An exposed strand edge offers hydrogen bonds, but a binder that pairs with it must also accommodate the greasy and positively charged side chains alongside. That is the chemical problem at this site on an endonuclease from Senegalimassilia anaerobia. All structures and binding effects described here are predicted by computation, and none has been measured in a laboratory.

Target sequence: MSNLEKRAVDATAAYLCSKGYDVLDMLDGNEAVKIVARDNDTDETVFVSVQLRQRASDAEPAQPQRAEYEAEACEWLADHGNLGKCRFDAVLLTVAGDGRALLRHHINCLGTF

Starting minibinder, 63 residues: SWAEAYKKQDEEDWAEMDKLVEKYGAEKLKKPGPFHIVFSVERKSPFGQPVVVVLLYFSPPSQ

The two are predicted to dock like this:
Amino acid sequence: MSNLEKRAVDATAAYLCSKGYDVLDMLDGNEAVKIVARDNDTDETVFVSVQLRQRASDAEPAQPQRAEYEAEACEWLADHGNLGKCRFDAVLLTVAGDGRALLRHHINCLGTF
Amino acid sequence: SWAEAYKKQDEEDWAEMDKLVEKYGAEKLKKPGPFHIVFSVERKSPFGQPVVVVLLYFSPPSQ
């Protein structure tokens, strides 16, 4: 994982903590699930993806597929047991080059289709 | 598409970030640490789902 990608995941974890989530795990080797967190407001276990994008790029951000989310969440749950309700979120971090960034947290990103 | 709808919201949110930097100056918005949150708002996606938008500074790389 690149240094900038690691910093994006770290910033996402800190953002989640600032919103009252508990960060349960941070996962380096996954395609989709980078952070496992507890949403204390909804009592859900949240599997969070983090995608990094440059503001100057015209490329559309990649979204992990549902299958990758589900497989990686299942692996985590197999190691930690059933923790009740689960949710899948996506975070897109767009960076502008001089340290400025826009973090967009899409809550329940798999739940509308 | 979701990408196109989010691109418009993204451009509007970046415009707000640019205005904050002009108003307060970049040096006042930067603080020590791995990153610094400037402000946070909740929006709705084009499909009605909650989206939290956060404007922030990363610190420069230390290594």

The binder's second strand pairs with the target's backbone from Gly99 to Ile107. Its first helix lies over target Arg100, Leu102 and Arg104, while its first strand meets the target helix bearing Ala11 and Tyr15. Every mutation is in the binder, and each design is compared with the reference, the best design so far, which is initially the starting sequence.

What happens with p.Ala3Val/p.Leu55Ile/p.Tyr57Arg, spread over the first helix and second strand? The combination is predicted to impair binding. In the reference, Ala3 rests against target Glu60, Leu55 grazes target Ala101 and Leu102, and Tyr57 lies against target Gly99 and Arg100. The new design has no reliable bound arrangement, so its contacts cannot be read. An arginine beside target Arg100 could be repelled, but the three mutations cannot be judged separately.

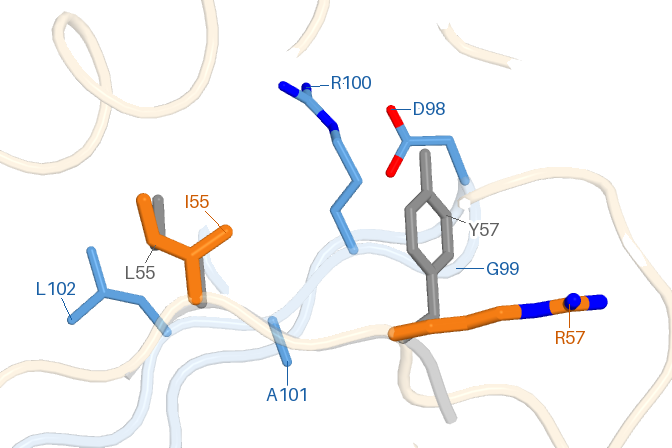
The p.Tyr57Arg and p.Leu55Ile sites beside target Asp98 to Leu102, with old side chains in gray, new ones in orange and target residues in blue. Only one of the repeated predictions is pictured each time, with dashes for its possible hydrogen bonds; the description keeps to bonds found in a majority of the models.

How does p.Ser59Ala, in the loop after the second strand, compare? It is predicted to be tolerated, and the reference stays. The hydrogen bond to target Arg7 comes from this residue's backbone, so alanine makes it just as serine does. The hydroxyl appears dispensable.

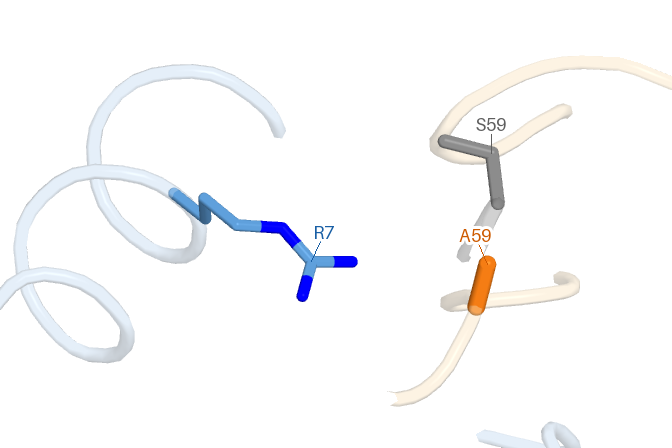
The p.Ser59Ala mutation with target Arg7.

What does p.Met17Trp do in the first helix? It is predicted to improve binding, and this design becomes the reference. Like methionine, tryptophan lies against target Arg100, but its broad ring may cover the arginine's hydrocarbon stem and flat charged end more fully. Elsewhere, binder Phe47 reaches target Thr112 and binder Leu56 reaches target Leu102.

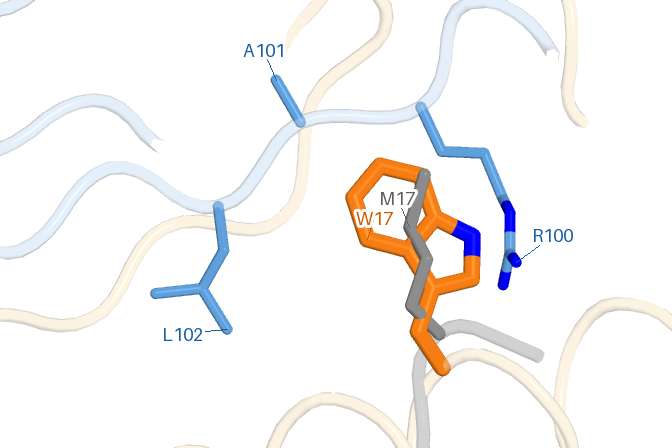
The p.Met17Trp mutation with target Arg100, Ala101 and Leu102.

What follows from p.Pro61Trp, near the binder's C terminus? This mutation is predicted to be advantageous and is carried forward. Proline has no lasting contact with the target, whereas tryptophan reaches target Asn3, and binder Phe35 adds a contact with target Tyr15. The large ring plausibly extends the covered surface at the rim of the interface.

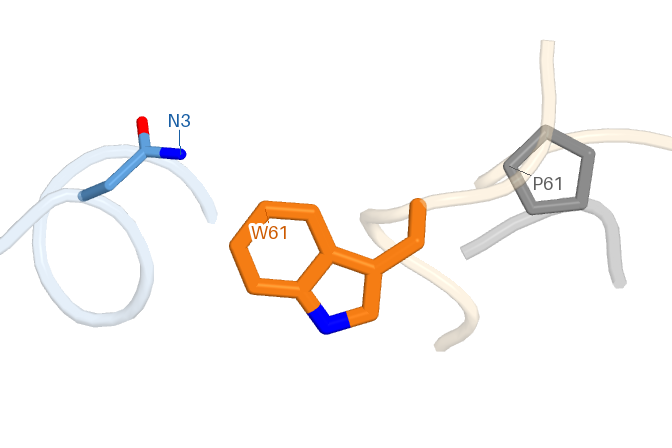
The p.Pro61Trp mutation with target Asn3, the old binder being laid onto the new pose.

How does p.Gln49Ile fare at the start of the second strand? The change is predicted to be damaging. Glutamine rests on target Thr112, while isoleucine only brushes target Ile107 and Asn108. In this setting, the shorter, branched side chain seems to give up a contact without finding a good replacement.

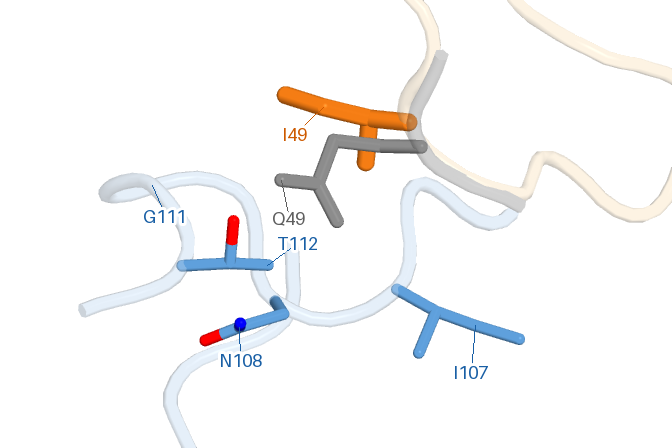
The p.Gln49Ile mutation with target Ile107, Asn108, Gly111 and Thr112.

What is the effect of p.Ile37Leu in the first strand? Binding is predicted to be impaired. Isoleucine sits against target Tyr15, but leucine keeps no consistent target contact, and binder Leu56 loses target Leu102. The two side chains are isomers, so shape is the likely cause: isoleucine branches next to the backbone, which suits a strand and may direct it toward the tyrosine ring.

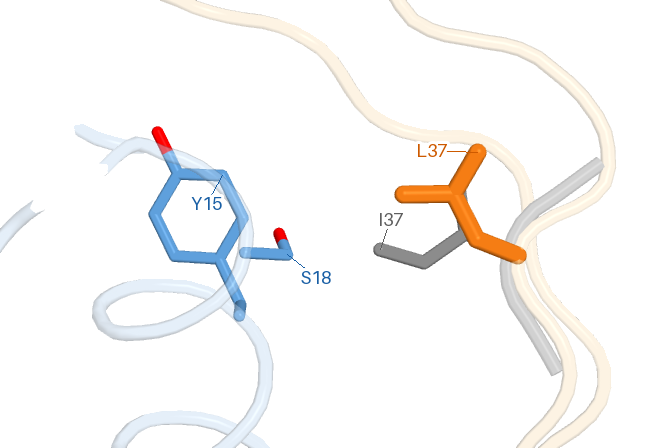
The p.Ile37Leu mutation with target Tyr15 and Ser18.

What comes of placing three tyrosines, p.Glu4Tyr/p.Phe35Tyr/p.Phe58Tyr? Together they are predicted to be damaging. In the helix, Tyr4 replaces a like-charge approach to target Glu60 with packing. In the first strand, residue 35 keeps target Ala11 but trades Ala14 and Tyr15 for Asp10. At the end of the second strand, Tyr58 retains the phenylalanine's contacts and hydrogen-bonds to the backbone of target Leu4 and Ala8. These new bonds may not repay the cost of stripping water from a hydroxyl, though no single mutation can be blamed.

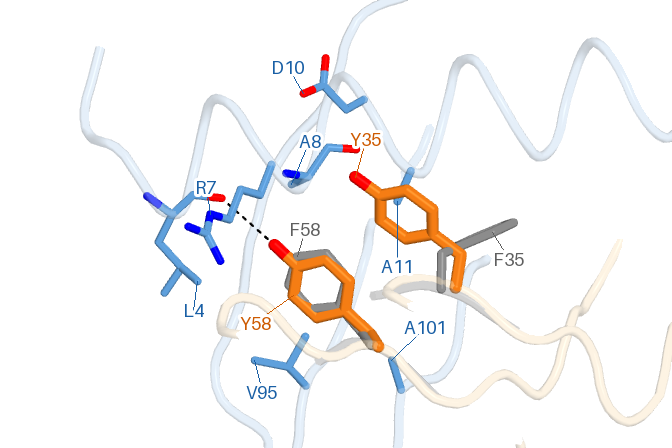
The p.Phe58Tyr and p.Phe35Tyr mutations with target residues including Leu4, Ala8, Asp10 and Ala11.

Where does p.Tyr57Glu, in the second strand, lead? It is predicted to impair binding severely. Tyrosine lies against target Gly99 and Arg100, and with glutamate no dependable complex emerges. An acid might seem a natural partner for the arginine, but it removes the ring and brings negative charge near target Asp98. Since the design with arginine here also lacks a reliable pose, an uncharged aromatic side chain may be what this position needs.

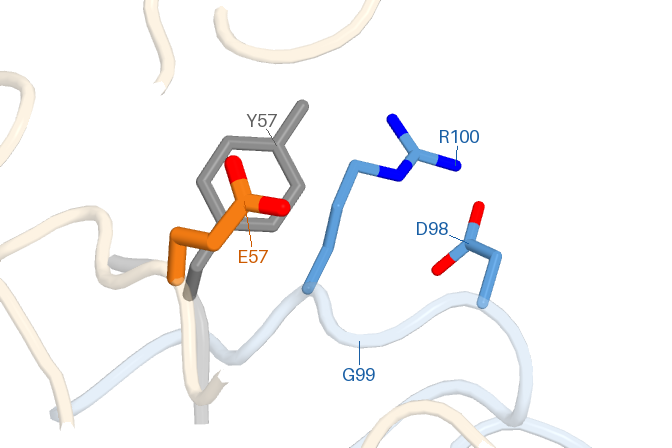
The p.Tyr57Glu site with target Asp98, Gly99 and Arg100.

How does the first helix respond to p.Asp13Leu? The prediction is that binding is impaired. Aspartate forms a salt bridge with target Arg104, which leucine exchanges for packing on target Leu102. Binder Tyr6 and Asp10 gain contacts, while Ala3, Leu56 and Tyr57 each lose one. The nonpolar contact apparently does not make up for the charge pair.

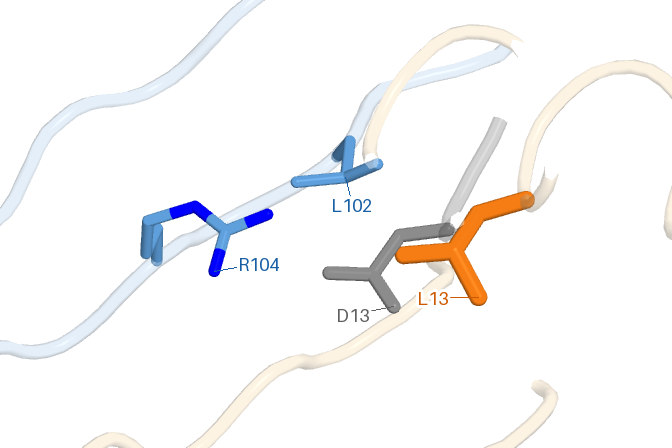
The p.Asp13Leu mutation with target Leu102 and Arg104.

What about p.Asp13Ile at the same position? It too is predicted to be damaging. Isoleucine likewise meets target Leu102 and gives up the bridge to Arg104, while binder Phe58 slips away from target Leu4 and Val95. Two differently shaped hydrophobic residues give the same outcome, which points to the missing negative charge.

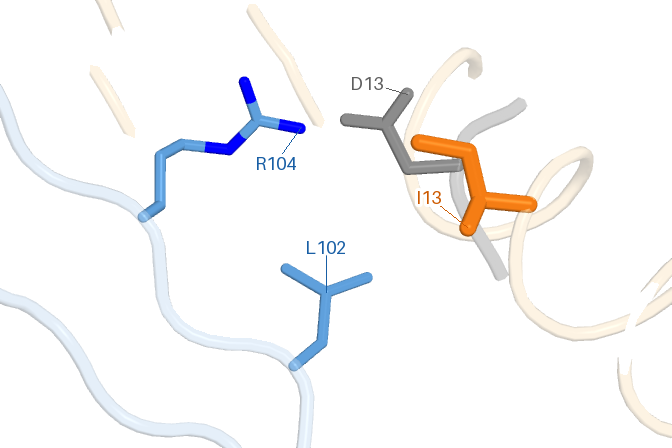
The p.Asp13Ile mutation with target Leu102 and Arg104.

What does p.Val41Lys bring to the first strand? It is predicted to be advantageous, making this design the new reference. Neither valine nor lysine holds a steady contact with the target, so the contacts do not explain the gain.

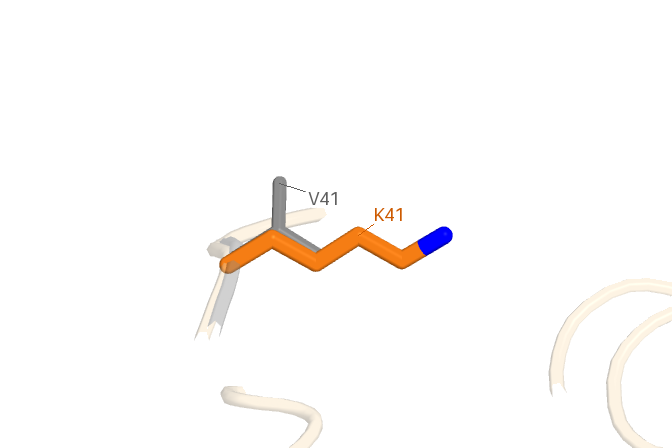
The p.Val41Lys mutation, with no target residue close enough to be drawn.

How does p.Asp18Gln/p.Val21Ala/p.Val51Ala turn out? The set is predicted to be strongly damaging. In the helix, Gln18 reduces a salt bridge with target Arg100 to a hydrogen bond, and residue 21 only skims that arginine before and after. In the second strand, Val51 fits against target Arg104 and His106, whereas alanine hardly reaches His105 and His106. Binder Arg43 also comes close to the like charge of target Arg104. Poorer charge pairing and thinner packing could both contribute.

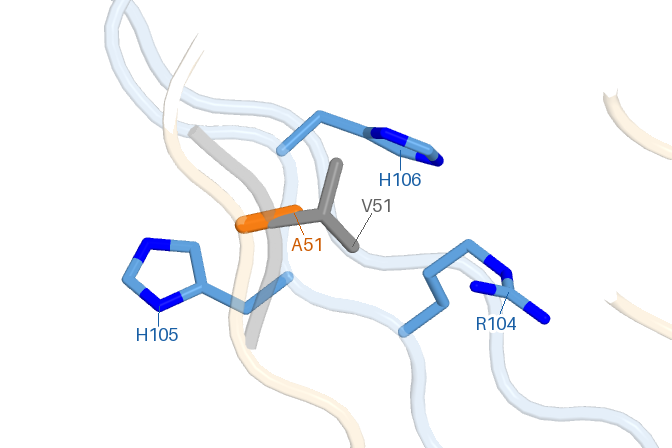
The p.Val51Ala mutation with target Arg104, His105 and His106.

What results from p.Leu55Tyr, midway along the second strand? It is predicted to be tolerated but is not adopted. Both side chains lie against target Leu102. Although binder Phe35 loses target Tyr15 and binder Val51 loses target His106, the position appears to have room for a ring without profiting from it.

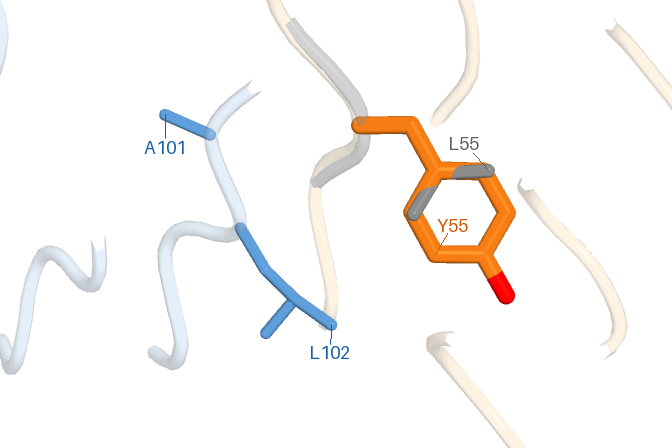
The p.Leu55Tyr mutation with target Ala101 and Leu102.

What happens when p.Gln9Tyr/p.Val51Ile/p.Phe58Tyr are combined? A large impairment of binding is predicted. Helix residue 9 goes from grazing target Arg104 to a backbone hydrogen bond with it, while Ile51 keeps target His106 but loses Arg104. Phe58 occupies a pocket formed by target Leu4, Arg7, Ala8, Ala11, Leu93 and Val95. Tyr58 keeps only Arg7 and Ala11 and loses the backbone bond to target Gly99. Both designs containing Tyr58 fare worse, which suggests an unwelcome hydroxyl, although neither tests it alone.

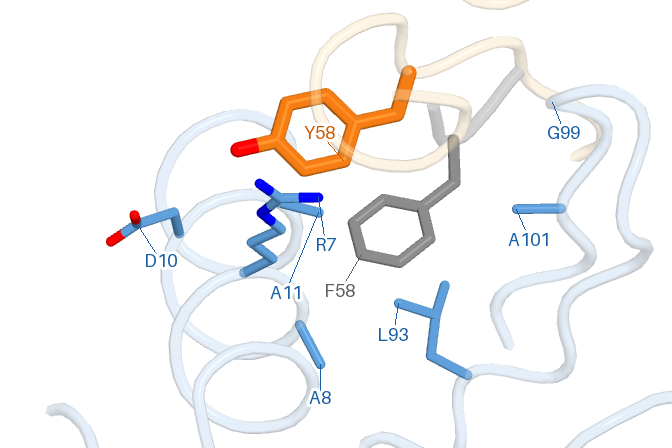
The p.Phe58Tyr mutation with target residues including Arg7, Ala11, Leu93 and Gly99.

How does p.Phe58Leu perform by itself? It is predicted to impair binding. Leucine preserves the backbone bond to target Gly99 and touches Leu93 and Ala101, but loses the target helix and Val95. Nearby binder Pro60 stops packing against target Leu4 and Arg7, though it gains a backbone hydrogen bond to the latter. Leucine is probably too small to span the pocket between the target's helix and sheet.

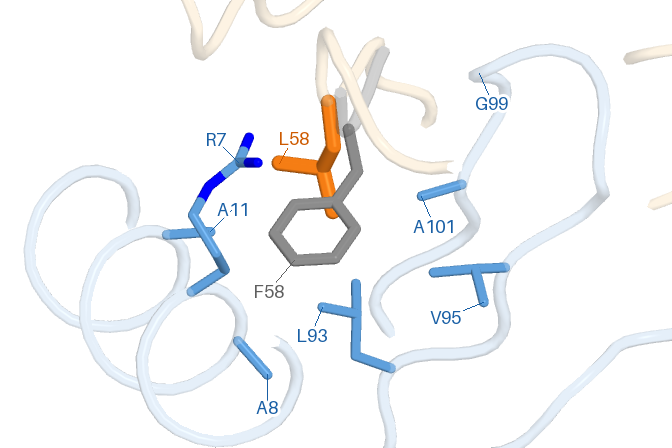
The p.Phe58Leu mutation with target residues including Arg7, Ala11, Leu93 and Val95.

What is the outcome of p.Gln9Phe/p.Gln49Ile/p.Leu55Tyr? The trio is predicted to improve binding, and all three enter the reference. Phe9, like glutamine, only brushes target Arg104, and Tyr55 keeps target Leu102. Residue 49, which in the outgoing reference merely skims target Ile107 and Asn108, now nestles against target His106, Cys109 and Phe113. Binder Tyr6 also gains target Pro61 and Leu92. Singly, Ile49 is predicted to be damaging in an earlier reference and Tyr55 to be neutral, while Phe9 is untested. The benefit may therefore depend on context, and it belongs to the set as a whole.

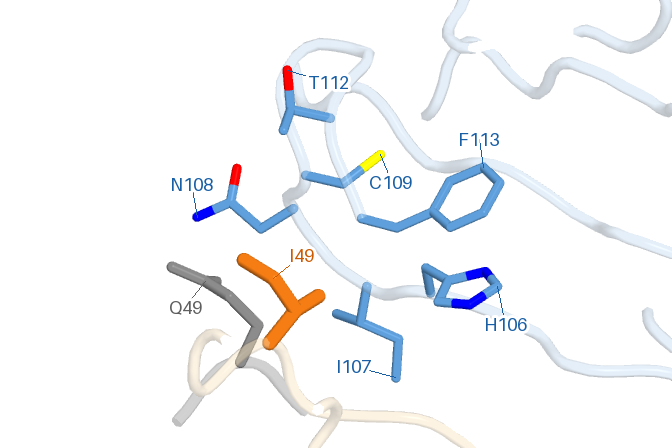
The p.Gln49Ile mutation with target residues including His106, Cys109 and Phe113.

What difference does p.Val54Ile make in the second strand? It is predicted to be tolerated, leaving the reference as it is. Both residues contact target Tyr15 and Leu103 and pair with the Leu103 backbone. The extra carbon seems to fit without adding anything useful.

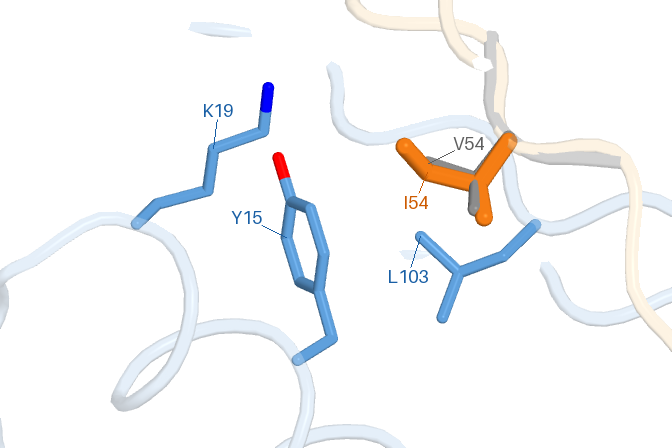
The p.Val54Ile mutation with target Tyr15, Lys19 and Leu103.

How does p.Tyr6Ile/p.Asp13Val/p.Val52Pro compare? This design is predicted to be severely damaging to binding. Tyr6 contacts target Pro61, Leu92, His106 and Phe113 and hydrogen-bonds to His106, whereas isoleucine only grazes target Arg104. Val13 keeps target Leu102 but loses the Arg104 salt bridge. Pro52 retains a backbone bond to target His105 but leaves Tyr15 for His105 and Ile107, and proline generally suits strands poorly. Binder Trp2 and Ala3 also lose their hold on the target loop around Pro61. Several losses probably add up.

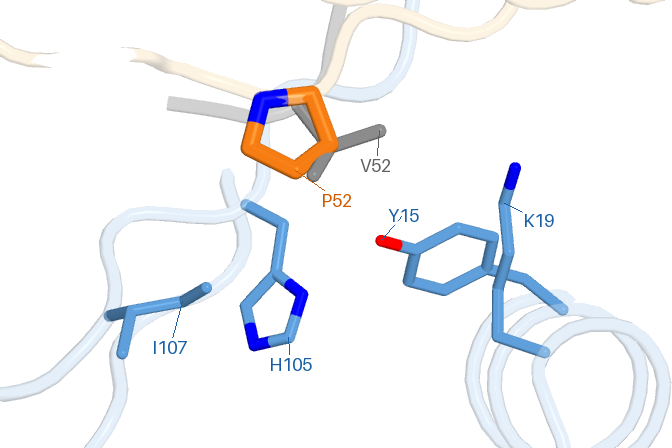
The p.Val52Pro mutation with target Tyr15, Lys19, His105 and Ile107.

What does p.Glu42Lys/p.Ile49Leu/p.Phe58Leu yield? Binding is predicted to be impaired. Residue 42, in the first strand, has no lasting target contact with either charge. Leu49 leaves target His106, Cys109 and Phe113 and only just reaches Thr112. Leu58 touches target Ala11, Leu93 and Ala101 but loses the rest of the pocket. This agrees with the result for Leu58 alone, although the loss at residue 49 may also count.

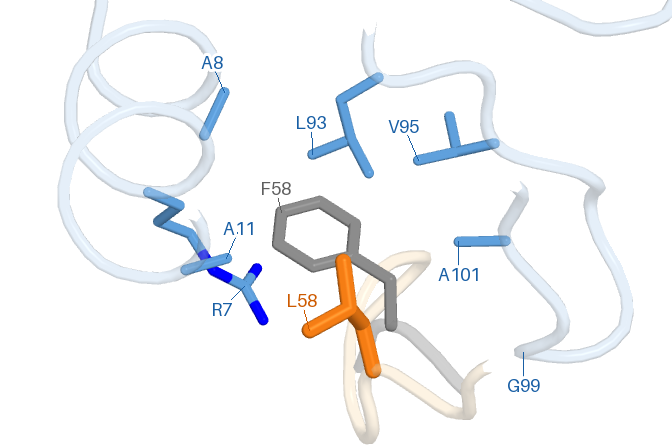
The p.Phe58Leu mutation with target residues including Ala11, Leu93, Val95 and Ala101.

The best design overall carries p.Gln9Phe/p.Met17Trp/p.Val41Lys/p.Gln49Ile/p.Leu55Tyr/p.Pro61Trp. It is predicted to bind far better than the starting design, and its interface is modelled with confidence. Trp17 now also touches target Leu102 and hydrogen-bonds to the backbone of target Ala101, while the contact between Trp61 and target Asn3 is no longer evident.

Its sequence is: SWAEAYKKFDEEDWAEWDKLVEKYGAEKLKKPGPFHIVFSKERKSPFGIPVVVVYLYFSPWSQ

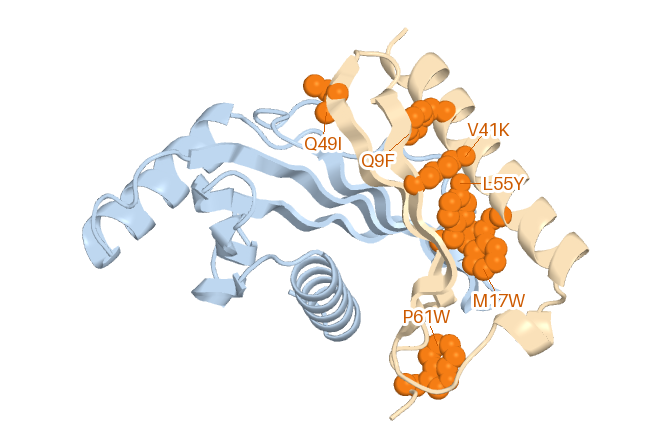
The whole final complex, with the target in pale blue, the binder in pale orange and side chains that differ from the start as orange spheres.

For this target, the predictions favor a binder strand that pairs through residues 50, 52, 54, 56 and 58 with target Ile107, His105, Leu103, Ala101 and Gly99. They favor phenylalanine at 58 for the nonpolar pocket, tyrosine at 57 beside target Arg100, and branched hydrophobic residues around target Tyr15: isoleucine at 37 and valine or isoleucine at 54. The best design also keeps valines at 51 and 52, and has isoleucine at 49 in company with Phe9 and Tyr55.

On the binder's helix, the predictions favor acids at 10, 13 and 18 facing target Arg104 and Arg100, with the clearest evidence at 13. Aromatic residues at 6, 14 and 17 cover the neighboring surface, though Asp10 and Trp14 are never varied. Trp61 and Lys41 are also favored, the latter for no evident reason. The changes to avoid are a charge at 57, a hydrophobic residue at 13, and leucine at 37 or 58. Tyrosine at 58, proline at 52 and smaller side chains at 6 or 51 also look unfavorable, but they are tested only in combination.